# Mutating a nanobody against a peptidase C39-like domain-containing protein

Target, a peptidase C39-like domain-containing protein: MTTESNMFEFYNPNPYEKNVGDCTVRAISKALEQDWYRTYLGLCIEGAVRGDMPSANATWGAYLRRHGFRRDMAPEDMTVAEFAMGHPNGTYILALSGHVVCLQDGVIYDTWHSEHETVLYYWQKG

Starting nanobody, numbered sequentially along its chain: QVQLVESGGGLVQAGGSLRLSCTASGRTSSIYIMAWFRQAPGKEREFLATVSWSSGRTYYMDSVKGRFTISRDKGKNTVYLQMDSLKPEDTAVYYCTALDRGYTFRPYWGQGTQVTVSS

Predicted starting complex, target first:
Amino acid sequence: MTTESNMFEFYNPNPYEKNVGDCTVRAISKALEQDWYRTYLGLCIEGAVRGDMPSANATWGAYLRRHGFRRDMAPEDMTVAEFAMGHPNGTYILALSGHVVCLQDGVIYDTWHSEHETVLYYWQKG
Amino acid sequence: QVQLVESGGGLVQAGGSLRLSCTASGRTSSIYIMAWFRQAPGKEREFLATVSWSSGRTYYMDSVKGRFTISRDKGKNTVYLQMDSLKPEDTAVYYCTALDRGYTFRPYWGQGTQVTVSS
């Protein structure tokens, strides 16, 4: 049995502790060290300016770009766990199929375990 | 839970080869990734390579790509690390890890096996 480093930490910044479709708000809140409301409103403004949904990839991507993130492709079929093991330092937003998570200093912050899922692309703090 | 037992470490001359083994026991049915790390004295643990349990797909860090080969034998619940063209810089304690879909926030770790490469 191992008791060493945790790869996952439960994190739900939703002030009502609800389980809703707010994974982009959640991940970005952790990545930017800002509260859920600020992220929510920031994405809403970004979406309104762009004429698109706050949850659209182009919208939350533009929000991240304004905050110094750059997008890159992940190696084919790399899991979240493998990505985390290979990136022990720094802040990343990982885009999965239908889900978004924050990786910070080798730890996944989310409300459920997605370590076995495939990373499609990621944003890294530049 | 899952217990990992490593073997195959030892003393070897630079340029030589060594094969490490790691056998998993216990609740192994949900393991999806096995990996190797190493830790040299005074350094942080360094990720080396992974193998997908189901598909056999592998990934390597650049520091070992081309010299080390990770593989697995599902029938023996064993992962291997074939280390070729060893250098003194490869001297470290080598650790096997396993990731389990049911308990993924803490990887399982072996106790480690010492590899020493003499110049």

Every structure and outcome here is a model's prediction of the interface, and none comes from a laboratory measurement.

## The CDR2 and CDR3 loops

Q: What happens when the binder's arginine 57 is mutated to serine and arginine 101 to asparagine?

A: The modelled interface deteriorates sharply, and the binder can no longer be placed reliably. In CDR2, Arg57 had a salt bridge to target Glu82 and a hydrogen bond to the backbone of target Asp77, while Arg101 in CDR3 lay against target His116. Both replacements are short and uncharged, which may suit this acidic surface poorly.

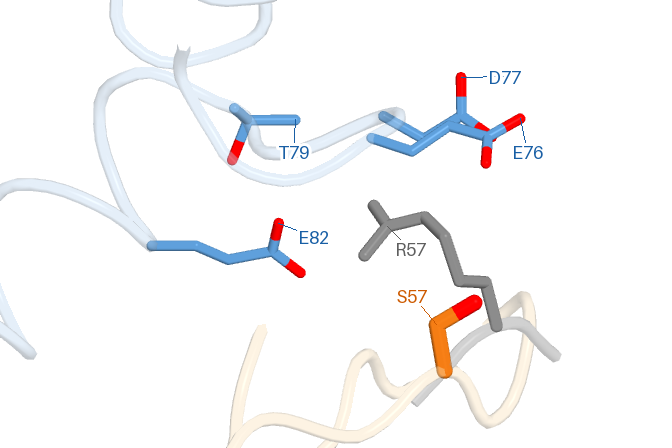
Arginine 57 to serine near target Asp77 and Glu82, with the old side chain gray, the new one orange and target residues blue. Dashes in these pictures mark polar contacts in a single prediction; the text goes by what most predictions agree on, which may be fewer bonds.

Q: What about threonine 50 to tyrosine with phenylalanine 105 to methionine?

A: The modelled interface deteriorates. Tyr50 reaches target Met85 but lacks threonine's hydrogen bond to target Glu82. Met105 keeps the backbone bond to target Met7 and trades target Asn6 for Ala81 and Glu115, while binder Thr104 lets go of Glu115. Neither mutation can be singled out.

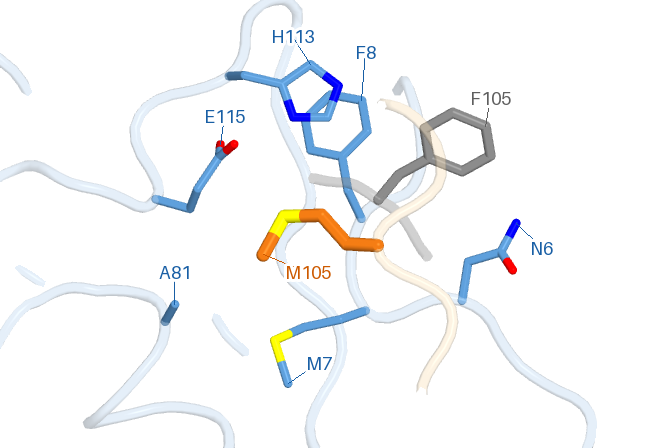
Phenylalanine 105 to methionine among target Met7, Phe8, His113 and Glu115.

Q: How does threonine 50 to lysine fare alongside arginine 57 to asparagine?

A: The modelled interface deteriorates badly, leaving no dependable pose. Both original residues engaged target Glu82. A lysine might seem able to take over the salt bridge, but moving the charge to position 50 does not make up for what is removed.

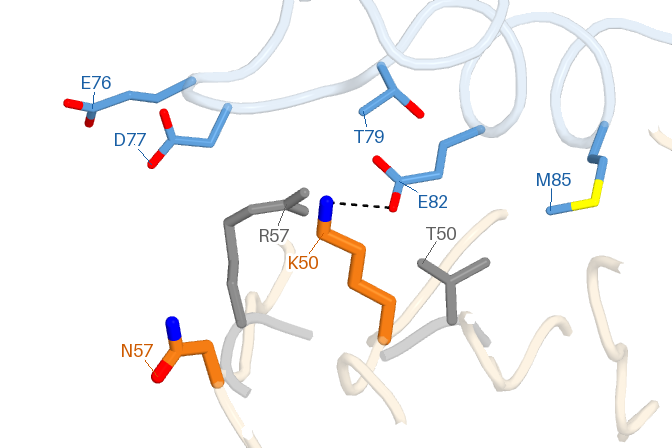
Threonine 50 to lysine and arginine 57 to asparagine near target Asp77, Glu82 and Met85.

Q: What follows from arginine 101 to isoleucine and tyrosine 108 to lysine?

A: The modelled interface deteriorates greatly. Ile101 loses arginine's contact with target His116, and position 108 has no lasting partner before or after. Binder Thr104 leaves target Glu115 and binder Phe105 leaves target Asn6, suggesting that CDR3 shifts, though these changes hardly explain so large a drop.

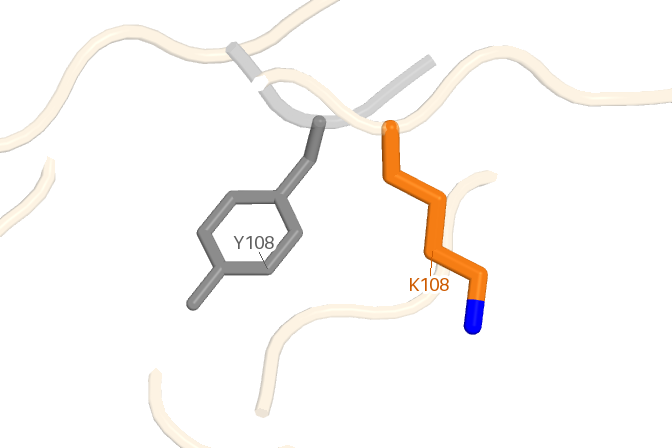
Tyrosine 108 to lysine, with the old binder laid onto the new pose and no target residue near enough to draw.

Q: And arginine 57 to tyrosine with tyrosine 59 to methionine?

A: A severe deterioration leaves the modelled interface without a trustworthy pose. Tyr59 had rested on target Pro75 and Met78, and a tyrosine at 57 cannot form a salt bridge. Every trial so far that removes Arg57 loses the pose, hinting that the starting design relies on its charge, although it never changes alone.

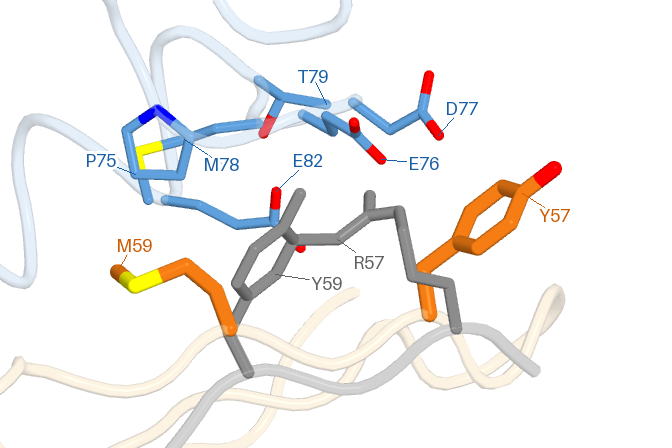
Arginine 57 to tyrosine and tyrosine 59 to methionine near target Pro75, Asp77, Met78 and Glu82.

## The target's N-terminal strand and acidic patch

Q: What do phenylalanine 105 to tryptophan and proline 107 to isoleucine do?

A: The modelled interface improves, and this becomes the working design. Pro107 only grazed the target, whereas Ile107 bonds backbone to backbone with target Ser5 and packs against target Met7 and Met85. Proline has no backbone NH, so replacing it plausibly lets CDR3 pair with the target's strand. Trp105 retains the backbone bond to Met7 and lies on target His113 and Glu115. The gain belongs to the pair, and comes despite binder Thr50 and Thr104 losing their hydrogen bonds.

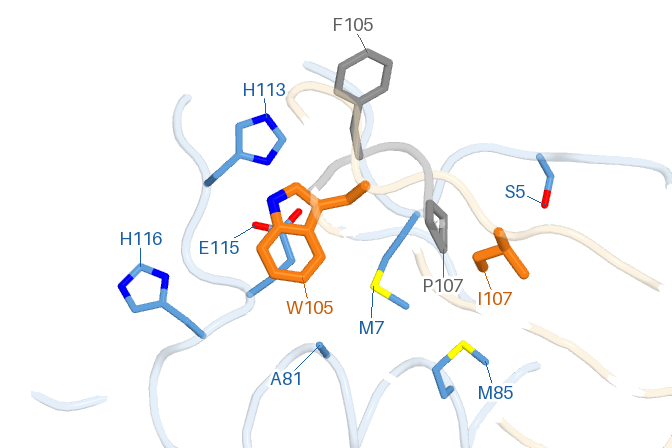
Phenylalanine 105 to tryptophan and proline 107 to isoleucine beside target Ser5, Met7, Met85 and His113.

Q: From there, what comes of isoleucine 33 to asparagine and arginine 106 to phenylalanine?

A: The modelled interface deteriorates so far that the pose becomes uncertain. Ile33 in CDR1 covered Ala81, Glu82 and Met85 on the target's helix, and Arg106 had a salt bridge to target Glu4 and a hydrogen bond to target Asn6. Putting a polar group on the greasy contact and a greasy ring on the charged one probably mismatches both.

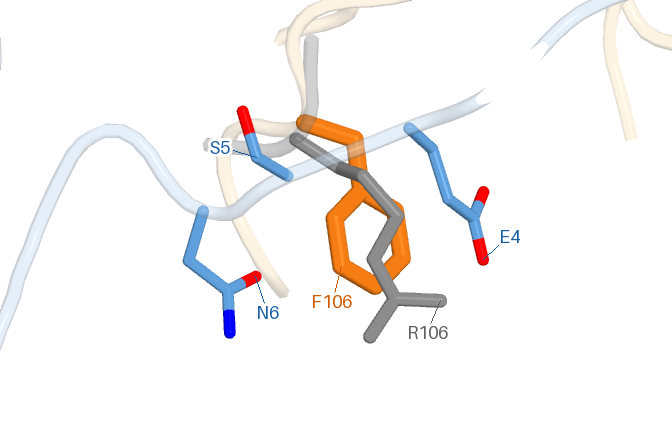
Arginine 106 to phenylalanine beside target Glu4, Ser5 and Asn6.

Q: How about tyrosine 59 to valine with tyrosine 108 to phenylalanine?

A: Here the modelled interface deteriorates. Tyr59 hydrogen-bonded to the backbone of target Glu76 and Met78 and packed broadly around them, but the short, nonpolar valine touches only Met78. Phe108 preserves tyrosine's packing on target Thr2 and Glu4, so position 59 is the likelier cause.

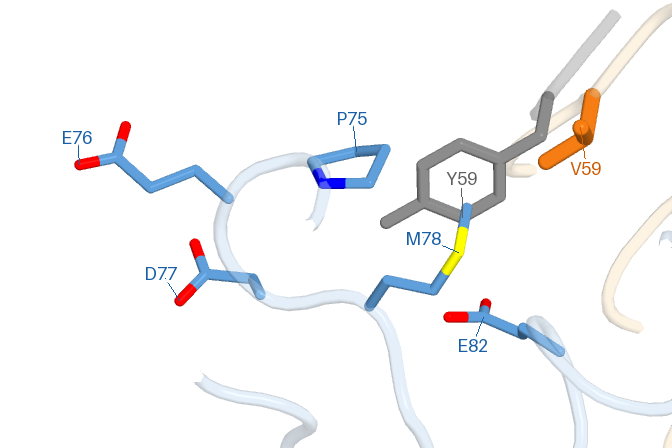
Tyrosine 59 to valine beside target Pro75, Glu76 and Met78.

Q: What is the effect of serine 52 to arginine and arginine 106 to lysine?

A: The modelled interface improves, and both mutations join the working design. Arg52 turns serine's hydrogen bond with target Glu82 into a salt bridge, a role that binder Arg57 gives up. Lys106 keeps arginine's links to target Glu4 and Asn6. Binder Tyr32 also gains a hydrogen bond to target Thr79. Position 52 looks the more consequential, though it is not tested alone.

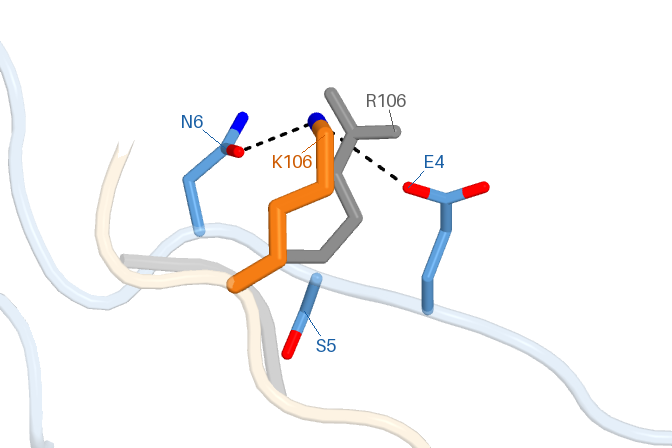
Arginine 106 to lysine beside target Glu4, Ser5 and Asn6.

## Around target Met7, Met78 and Met85

Q: What results from tyrosine 32 to asparagine and threonine 97 to tryptophan?

A: The modelled interface deteriorates. Asn32 loses tyrosine's hold on target Thr79 and Ala81. Trp97 packs on target Met7 and Met85, where threonine merely brushed Met85, but binder Ala35, Phe37 and Glu44 lose contacts with target Met85, Pro88 and Asn89, respectively. The big ring may be pushing that face away.

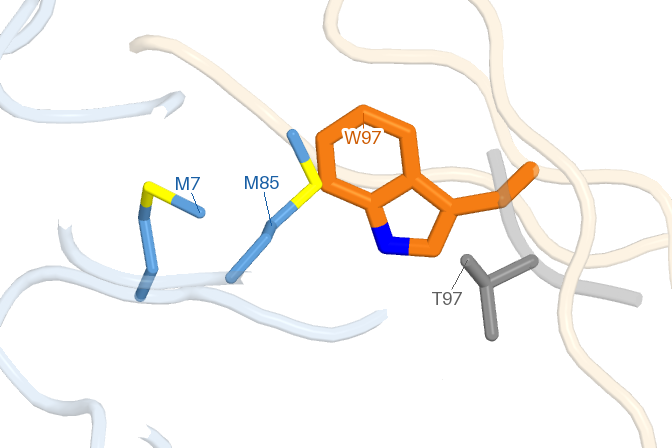
Threonine 97 to tryptophan beside target Met7 and Met85.

Q: Where do tyrosine 59 to serine and leucine 99 to tyrosine lead?

A: The modelled interface is essentially unchanged, so the working design stays. Ser59 gives up the bond to target Glu76 and scarcely reaches target Met78. Tyr99 loses leucine's contact with target Met85 but adds a hydrogen bond to target Glu115. A gain may be offsetting a loss.

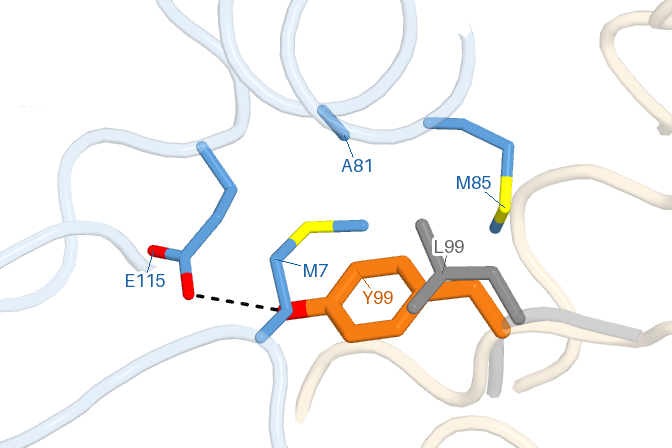
Leucine 99 to tyrosine among target Met7, Ala81, Met85 and Glu115.

Q: What about leucine 99 to methionine with tyrosine 108 to leucine?

A: This pair makes the modelled interface deteriorate. Met99 touches target Met7, Ala81 and Met85 just as leucine did. Leu108 loses target Thr2, and neighbouring binder Lys106 stops packing on target Glu4. A flat ring at 108 may cover the target's strand better than a branched chain.

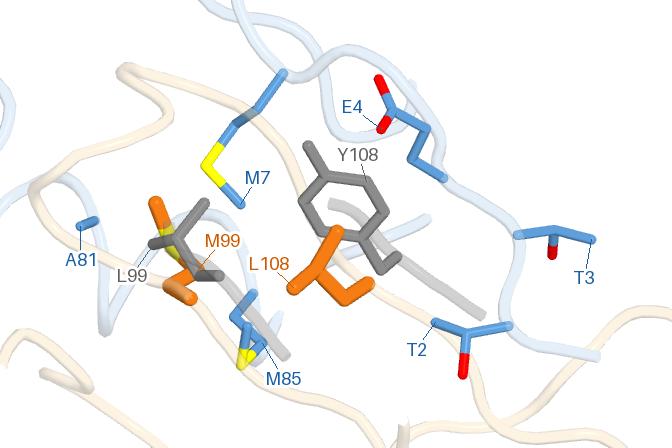
Leucine 99 to methionine and tyrosine 108 to leucine near target Thr2, Glu4, Met7 and Met85.

Q: How does the design respond to tyrosine 59 to lysine and lysine 106 to histidine?

A: The modelled interface deteriorates steeply. Lys59 keeps the bond to target Glu76 and the packing on Met78, but loses Glu82. His106 still bonds to target Asn6 but makes no salt bridge with target Glu4. Histidine is shorter and mostly uncharged, so the strand probably favors a long, positive side chain here.

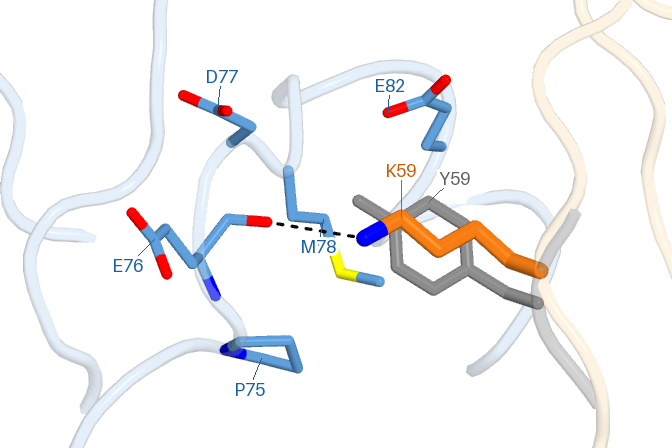
Tyrosine 59 to lysine beside target Glu76, Met78 and Glu82.

## The target's helix and neighbouring loops

Q: What happens with isoleucine 33 to phenylalanine and arginine 57 to lysine?

A: The modelled interface deteriorates. Phe33 adds target Met85 to isoleucine's contacts, but binder Tyr32 loses its bond to target Thr79 and binder Ala35 leaves Met85, perhaps because the ring crowds them. Lys57 only skims target Glu76, without arginine's bond to that backbone or its salt bridge to target Asp77.

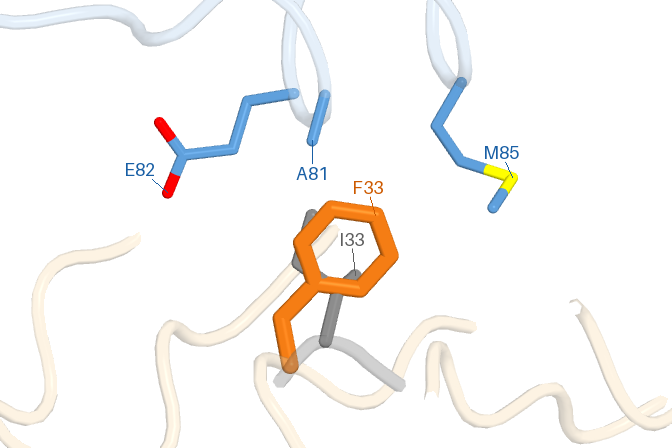
Isoleucine 33 to phenylalanine against target Ala81, Glu82 and Met85.

Q: And isoleucine 33 to leucine with threonine 104 to asparagine?

A: The modelled interface improves, making this the working design. Leu33 keeps target Ala81 and Glu82 and reaches Met85 with less bulk than phenylalanine. Asn104 hydrogen-bonds to target His113, which threonine barely met. Binder Tyr59 gains bonds to the backbone of target Asp77 and Met78, while binder Trp105 loses its backbone bond to target Met7. Either mutation could be responsible.

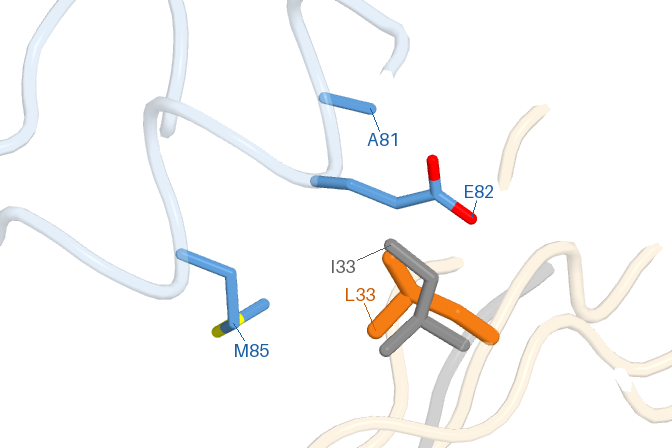
Isoleucine 33 to leucine against target Ala81, Glu82 and Met85.

Q: What do arginine 57 to valine and leucine 99 to threonine bring?

A: The modelled interface holds about level, and neither mutation is kept. Val57 loses the bond to the backbone of target Glu76, and Thr99 keeps target Met7 but not Met85. Arg57 seems dispensable now, plausibly because binder Arg52 pairs with target Glu82.

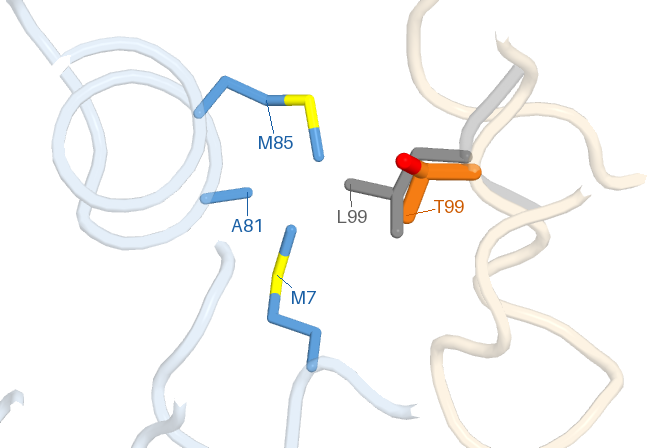
Leucine 99 to threonine near target Met7, Ala81 and Met85.

Q: How does arginine 57 to lysine fare with isoleucine 107 to proline?

A: The modelled interface deteriorates. Lys57 again only brushes target Glu76. Pro107 touches target Met1 but forfeits the backbone bond to Ser5 and the packing on Met7 and Met85, and binder Leu4 loses its bond to target Thr2. Since valine was tolerated at 57, disrupted strand pairing is the likelier explanation.

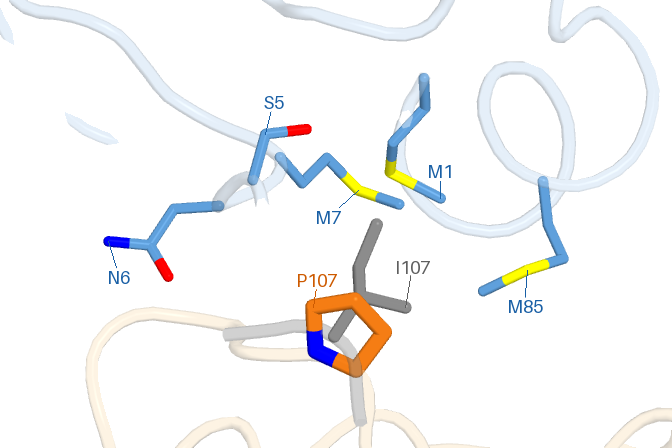
Isoleucine 107 to proline near target Met1, Ser5, Met7 and Met85.

Q: What comes of arginine 52 to lysine and leucine 99 to tyrosine?

A: The modelled interface deteriorates. Lys52 loses arginine's salt bridge to target Glu82 and its bond to the backbone of target Asp77, though binder Arg57 picks up both. Tyr99 again trades target Met85 for Glu115, and binder Asn104 loses its bond to target His113. Charge alone may not suffice at 52, where arginine's forked tip can serve several partners.

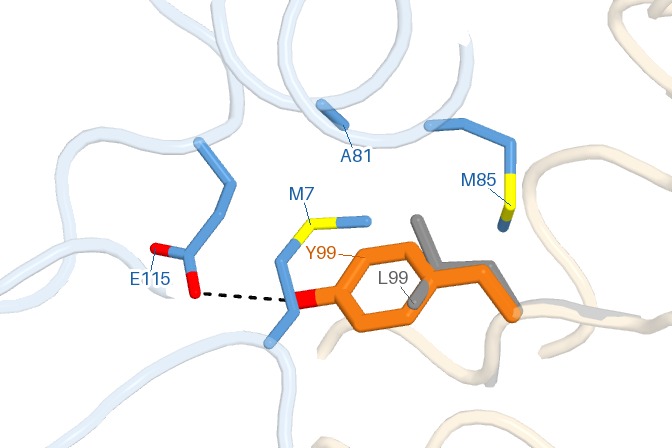
Leucine 99 to tyrosine among target Met7, Ala81, Met85 and Glu115.

## The whole interface

The best design overall carries isoleucine 33 to leucine, serine 52 to arginine, threonine 104 to asparagine, phenylalanine 105 to tryptophan, arginine 106 to lysine and proline 107 to isoleucine. Its modelled interface is confidently predicted and greatly improved over the start.

Its sequence: QVQLVESGGGLVQAGGSLRLSCTASGRTSSIYLMAWFRQAPGKEREFLATVRWSSGRTYYMDSVKGRFTISRDKGKNTVYLQMDSLKPEDTAVYYCTALDRGYNWKIYWGQGTQVTVSS

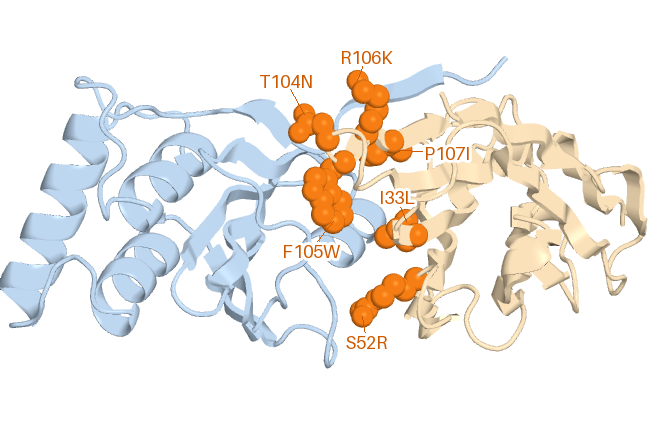
The final complex, with the target pale blue, the binder pale orange and side chains that differ from the start as orange spheres.

Because mutations came in pairs, each preference is an inference. Along the target's N-terminal strand, the predictions favor a binder with lysine or arginine at 106 for target Glu4, a hydrophobic residue with a free backbone NH at 107, and a ring at 108. At target His113, they favor Asn104 and Trp105.

On the target's helix, they favor a medium-sized aliphatic residue at binder position 33, with framework Phe37 and Phe47 around target Met85, and Arg52 facing target Glu82. Binder Tyr32 and Tyr59 hold the target loop leading into that helix. Positions 57 and 99 appear more forgiving once Arg52 is present.

The predictions disfavor proline at 107, loss of charge at 106, asparagine at 32 or 33, bulky rings at 33, 50 or 97, and leaving target Glu82 without a well-placed arginine.